The binder covers a patch of the transcription termination/antitermination protein NusG where a loop and the adjoining helix present two phenylalanines, flanked by arginines and neighboring loops. It is an antibody Fv, with VH and VL each numbered sequentially. All structures and binding effects here are model predictions, not experimental findings.

Target sequence: MYKSYKKRWYVLQAFSGFEGRIAQSIREHVKLKKMEKLFGEVMVPSEEVIEIKAGQRKKSEYKFFPGYVLIQMIMNESSWHLVRSIPRVLGFIGGTPDRPLPITDQEVNTIINKLKQVGDKPRPKTLFEPGETVRVNDGPFSDFNGIVEEVDYEKNRLKVSVSIFGRSTPVELDFSQVKKN

Starting design: VH: DVQLQESGPSLVKPSQTLSLTCSVTGDSITRGHWSWIRKFPGNRLEYMGYVYQLGNTGYNPSLKSRISITRDTSKNQYYLDLNSVTTEDTATYYCANIASGYWGQGTLVTVSA VL: DIVLTQSPATLSVTPGNSVSLSCRASQSVLDWLHWYQQKSHESPRLLIKFASESVSGIPSRFSGSGSGTDFTLSINSVETEDFGMYFCQQLAGEPITFGGGTKLEIK

Predicted starting complex, target first:
Amino acid sequence: MYKSYKKRWYVLQAFSGFEGRIAQSIREHVKLKKMEKLFGEVMVPSEEVIEIKAGQRKKSEYKFFPGYVLIQMIMNESSWHLVRSIPRVLGFIGGTPDRPLPITDQEVNTIINKLKQVGDKPRPKTLFEPGETVRVNDGPFSDFNGIVEEVDYEKNRLKVSVSIFGRSTPVELDFSQVKKN
Amino acid sequence: DVQLQESGPSLVKPSQTLSLTCSVTGDSITRGHWSWIRKFPGNRLEYMGYVYQLGNTGYNPSLKSRISITRDTSKNQYYLDLNSVTTEDTATYYCANIASGYWGQGTLVTVSA
Amino acid sequence: DIVLTQSPATLSVTPGNSVSLSCRASQSVLDWLHWYQQKSHESPRLLIKFASESVSGIPSRFSGSGSGTDFTLSINSVETEDFGMYFCQQLAGEPITFGGGTKLEIK
């Protein structure tokens, strides 16, 4: 098992739809097992979106990385086992199953700063096609490139495969969050 | 809203491969986990497995040697192949997204000579 | 596999009365347990998630409780539309498993 003497950020693969629940379960188990010194932040890269339907405001959550959870931890045998014991955690991303690779502080700080800066912005009208390369220009993953996989013109949404952590990551975005290259 | 619809043959002979299609509308199968579940006579439910982003799969160990779940993102469909079926595979087959709670209507597949 | 044992197998009730359905797990599933209703010729309908969390569109007469190995689905003032099959599902272990079901029928 790789041993780290300082907290680093890692990416967990999680069963989709349970990311928030998994994050909360990790926090609870860390407290229950008294392992707080080995763990830092646990976060799901998402934003709260207010939708207007039939004249009513409804809150919803839009996840930038569905199926992933970011976790700050000191990696050792006991912290690794705690995380892997959480239901519906499918594993760590990167490296090998027994030697997960952390992500850089710069990558994490970019994600965190974008989450803090999320807000409404004017949405230009742009036609997109599957297979087209785009750049994310709003949200916590701004300046990442991706390939359009699907376009929903009725809802003005895109499914984009973004290259993050050395892997293609599917992300659902509004037309206003991307720019053609 | 999301809708799932199973399709395929209602009768399959023993030793053949059972092949089913799930057509999804209202969401894209390029994200999330998309599952197959079956209900046997007598109301016993069995989780069979899922296909996930980039085509990764997870299968119930009891079926791992016989099951294959694949997808076609251009058609927004995913598929079940269950090899070497016996009469014990007679069941109602559902496609489902278990995190959202959306299930198809189910399709009865009978395995008999 | 984690075995979920539901009891009773059949529960007869007069509309207007309240009932409780039991689901017991062979090992702890924490609170990773869902409840489903399935009426004849219909697909399963999610009633309760994570042992006790409500689901949008489900009547408030349905509630869940428990954690670990012992779980209860409660239906206050059963209505005629509630008759059918009820299943629990655990999502803590691999594979995902279901209980054998409880049939709720009119007395």

If you try VH H33T with VH L54N, what outcome would you anticipate? A predicted improvement in binding. The smaller threonine in CDR-H1 keeps histidine's packing on target F15 and its hydrogen bonds to target S16, while VH N54 only grazes target Q13. VH Y52 and Q53 gain hydrogen bonds to the target, perhaps because the loops settle closer. Both substitutions carry forward into the incumbent, the best design so far.

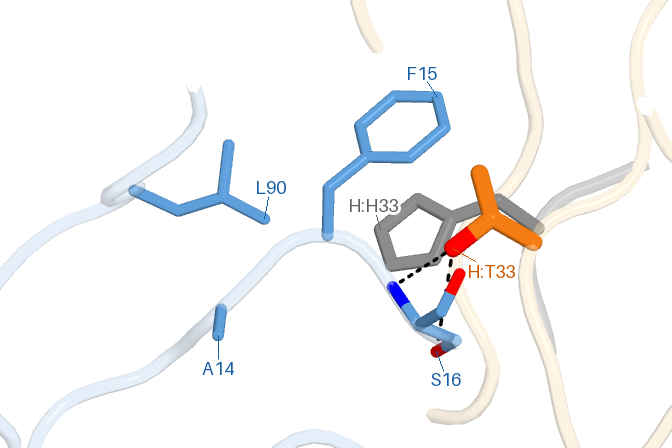
VH H33T beside target A14, F15, S16 and L90, with the old side chain gray, the new one orange and target residues blue. These views use one predicted model apiece and draw its polar contacts as dashes; the discussion ignores those that don't recur across predictions.

How would binding shift if the binder took on VL F50Y and L91K? It would likely weaken sharply. In the incumbent, both original residues rest against target F18. The variant cannot be placed reliably, so its contacts are unknown, though lysine may be unwelcome between that ring and the positive target R88.

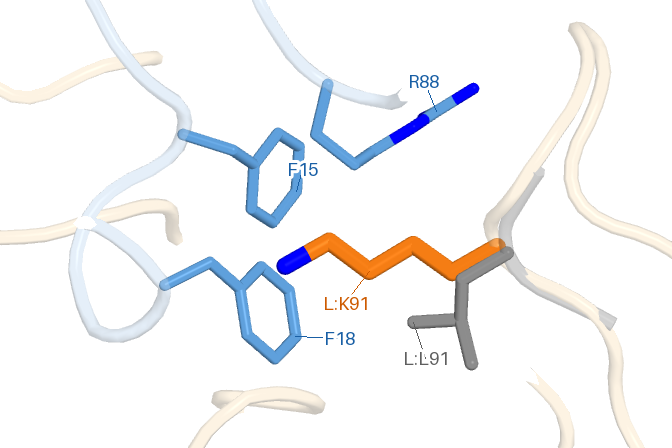
VL L91K, overlaid on the earlier design's pose, near target F15, F18 and R88.

Do VL L30E and A92F make this a better binder? Yes, in the prediction. The CDR-L1 glutamate trades leucine's contact with target P87 for a hydrogen bond to target H29. The CDR-L3 phenylalanine stays on P87, and aromatic rings often pair well with proline. Either could drive the gain, and both are kept.

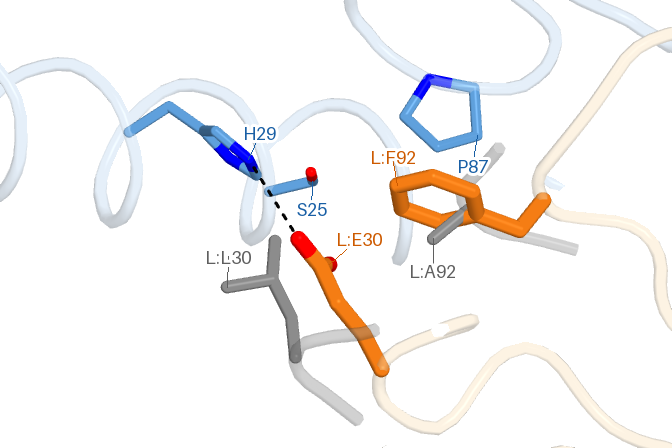
VL A92F and L30E with target S25, H29 and P87.

Following VH T33S and VL L91Y, how does the variant compare with the incumbent? It is predicted to bind far worse. Serine still touches target F15 but loses both hydrogen bonds to target S16. Tyrosine keeps leucine's contacts and adds packing on target R88. Lost bonds or crowding could be responsible.

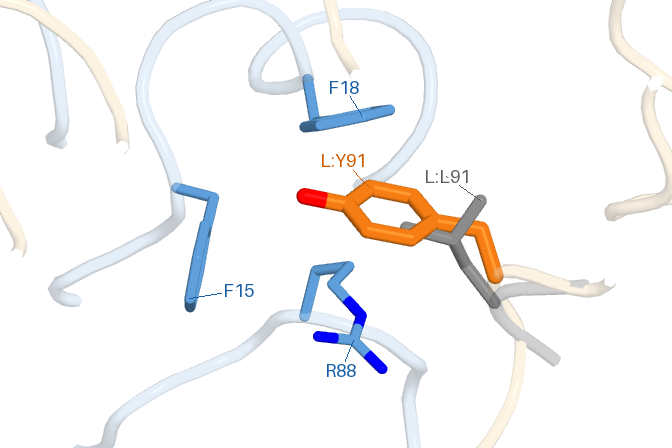
VL L91Y with target F15, F18 and R88.

What would you expect from VL D31W with VL L91D? A steep decline in predicted binding. Tryptophan reaches target S25 and E28 but gives up the salt bridge to target R21. Aspartate puts a charge against the hydrophobic target F18, which is probably costly. The pose shifts, and VH T33 loses a hydrogen bond to target S16.

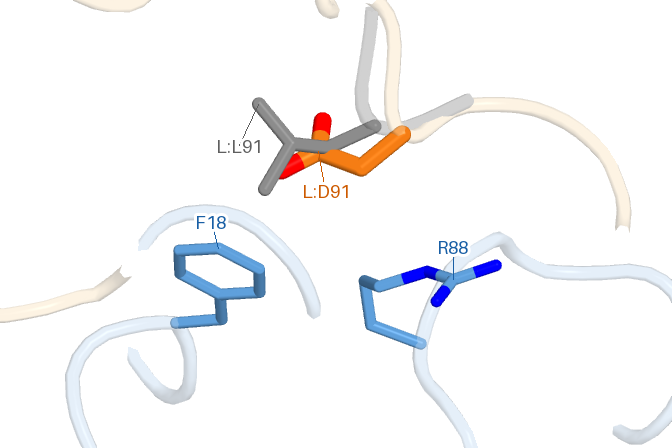
VL L91D with target F18 and R88.

How would binding respond to VH G32F and VL H34F? It would probably not shift. The new rings turn glancing contacts into packing, on target S16 and F18 respectively, but VH Q53 loses its hydrogen bond to S16. Gains and losses may cancel, and the incumbent stays.

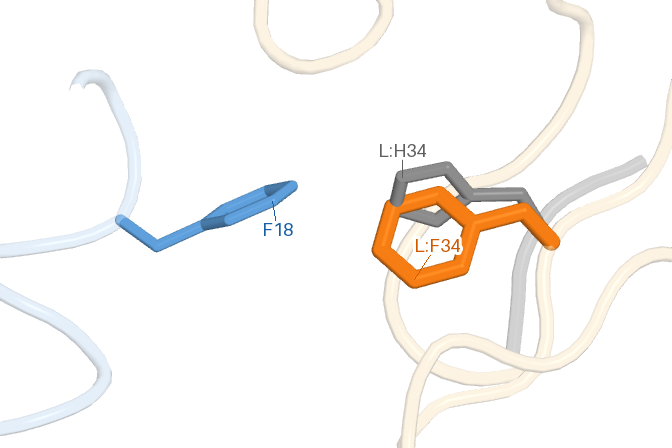
VL H34F beside target F18.

Do VH T33V and VL W32A improve the binder? No, the model makes it much worse, with no dependable pose to inspect. Valine lacks threonine's hydrogen-bonding hydroxyl. Alanine removes a broad ring that spans target F18, R21, P87 and R88 in the incumbent, plausibly leaving a large gap.

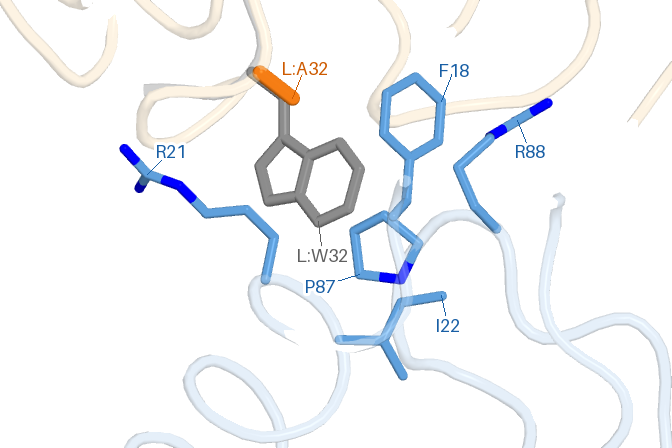
VL W32A, overlaid on the earlier design's pose, with target F18, R21, I22, P87 and R88.

With VH T33V now joined by VL F50S, how does the variant compare? It is expected to bind worse than the incumbent. Valine holds on to target F15 but makes no hydrogen bonds to target S16. Serine abandons target F18 and only brushes R21, which also loses its salt bridge with VL E53. Both chains give something up, so the cost cannot be assigned to one.

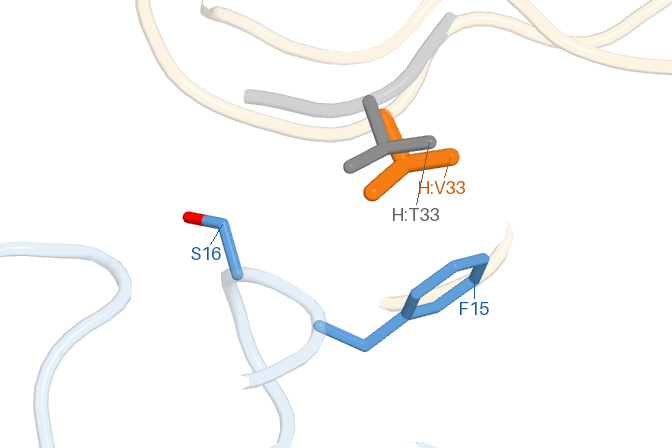
VH T33V near target F15 and S16, with the old binder overlaid on the new pose.

If you try VH Y50L and VL E30F, what would you anticipate? A large predicted decline. Leucine in CDR-H2 still meets target F15 but no longer reaches target L90, and VH Y52 loses contacts nearby. Phenylalanine forfeits the hydrogen bond to target H29 and finds no lasting partner, suggesting that extra hydrophobic surface offers little there.

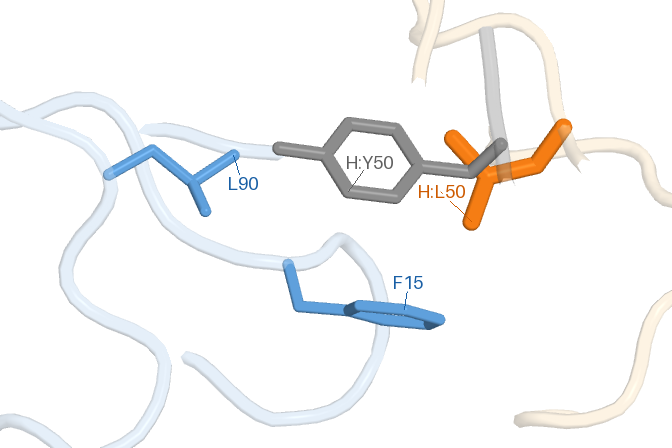
VH Y50L with target F15 and L90.

How would binding change with VH Y52V and VL P95L? It would probably strengthen. Valine gives up tyrosine's hydrogen bonds to the backbone of target A14 and G67 and only skims Q13 and L90, while leucine just grazes target R88. These contacts do not explain the gain. Elsewhere, VH R31 picks up hydrogen bonds to target S16 and Y62, so a small rearrangement may help, although VH T33 and Q53 each lose a bond to S16 and VL E94 loses its salt bridge to R88. Both substitutions join the incumbent.

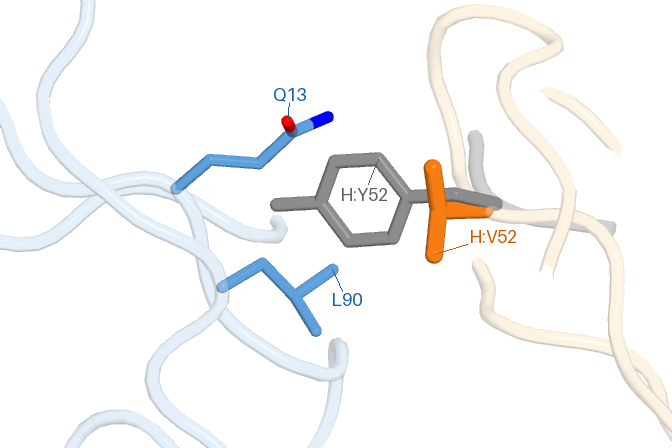
VH Y52V near target Q13 and L90, with the old binder overlaid on the new pose.

Do VH N56D and I98K make for a better binder? No, a worse one by prediction. Position 56 remains marginal to target Q13. In CDR-H3, isoleucine touches both target F15 and F18, whereas lysine keeps only F15. A branched hydrophobic side chain likely suits these rings better than a charged one.

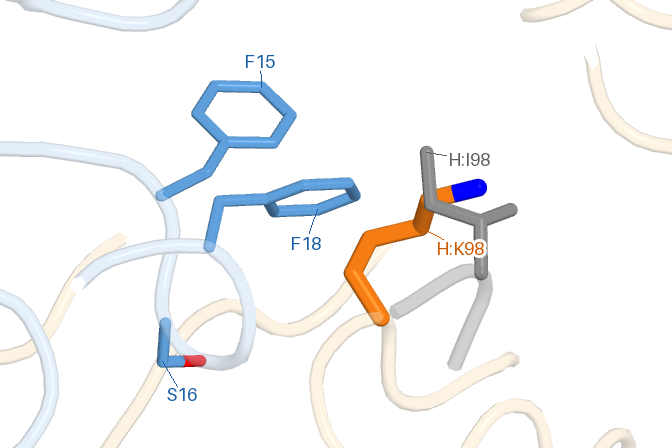
VH I98K with target F15, S16 and F18.

Following VH Y102K and VL G93K, how does the variant measure up? It is predicted to bind comparably, and the incumbent stands. VH position 102 has no stable target contact either way. VL position 93 bonds to target R88 through its backbone, which lysine can do as well as glycine.

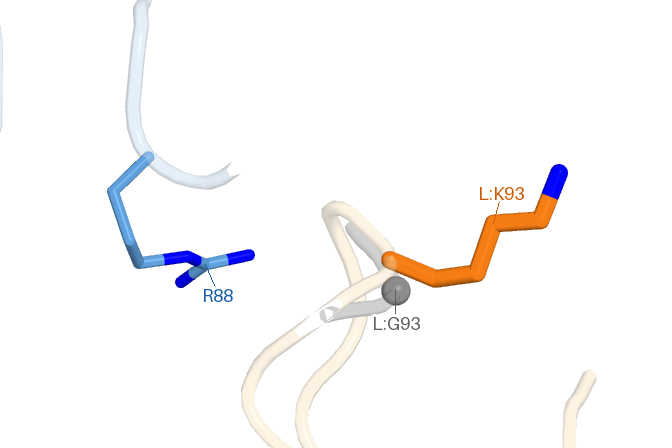
VL G93K beside target R88.

What would you expect from VL L91F and L95F? A decline in computed binding. VL F95 remains peripheral, while VL F91 keeps leucine's contacts and adds packing on target R88. However, VH I98 loses touch with target F18, hinting that the larger ring disturbs the fit where the two chains meet.

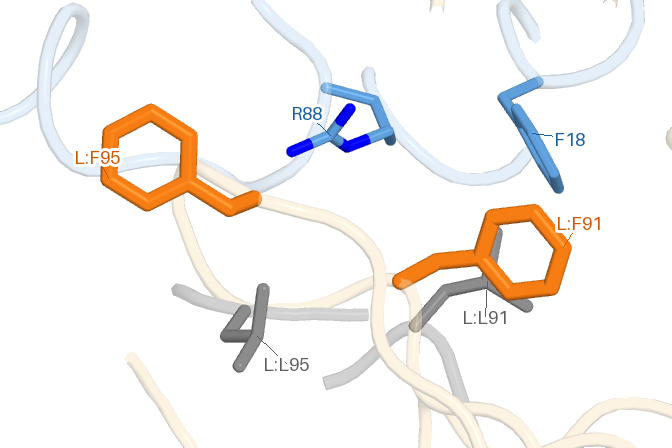
VL L91F and L95F with target F18 and R88.

How would binding shift with VH T33W and V52W? It would likely weaken. VH W33 keeps the hydrogen bond to the target S16 backbone and extends to target F18, and VH W52 lies against target Q13 and G67. Yet VH R31 loses its hold on target S16, K63 and P66, so the two bulky rings may push CDR-H1 out of position.

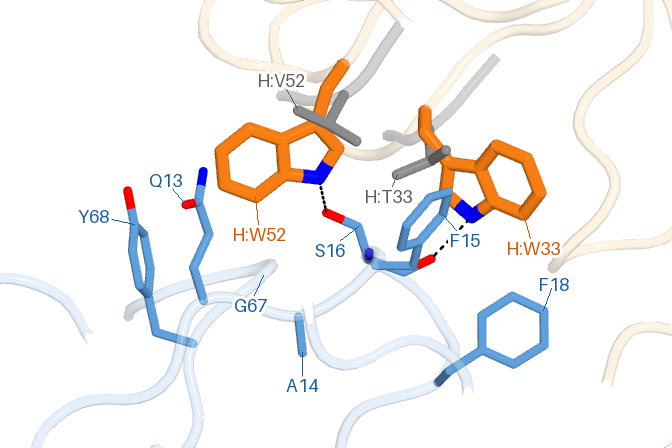
VH V52W and T33W with target Q13, F15, S16, F18 and G67.

The best design overall carries VH H33T, Y52V and L54N with VL L30E, A92F and P95L. It is predicted to bind far better than the start, with a confidently modelled interface.

Final design: VH: DVQLQESGPSLVKPSQTLSLTCSVTGDSITRGTWSWIRKFPGNRLEYMGYVVQNGNTGYNPSLKSRISITRDTSKNQYYLDLNSVTTEDTATYYCANIASGYWGQGTLVTVSA VL: DIVLTQSPATLSVTPGNSVSLSCRASQSVEDWLHWYQQKSHESPRLLIKFASESVSGIPSRFSGSGSGTDFTLSINSVETEDFGMYFCQQLFGELITFGGGTKLEIK

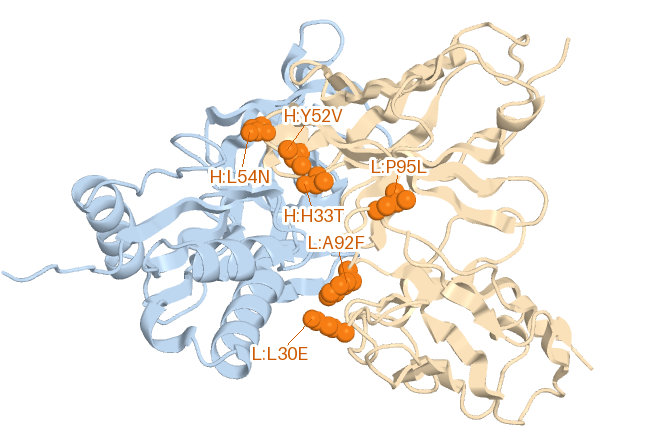
The final complex, with the target pale blue, the binder pale orange and side chains that differ from the start as orange spheres.

The predictions favor a well-fitted hydrophobic cover for target F15 and F18, supplied by VH Y50 and I98 and VL W32, F50 and L91. Around it, they favor a compact hydrogen-bonding threonine at VH 33 for target S16, VH R31 and Q53 along the target stretch from Y62 to Y68, and a small side chain at VH 52. On the VL side, they favor acids at 30 and 31 facing target H29 and R21, an aromatic ring at 92 on target P87, and CDR-L3 backbone bonds to target R88.

Because the substitutions come in pairs, these preferences are inferences. The models argue against charges beside the two target phenylalanines, against shrinking the aromatics that cover them, and against replacing VL L91, which is followed by a predicted loss every time. Added bulk often makes more contacts here without improving predicted binding.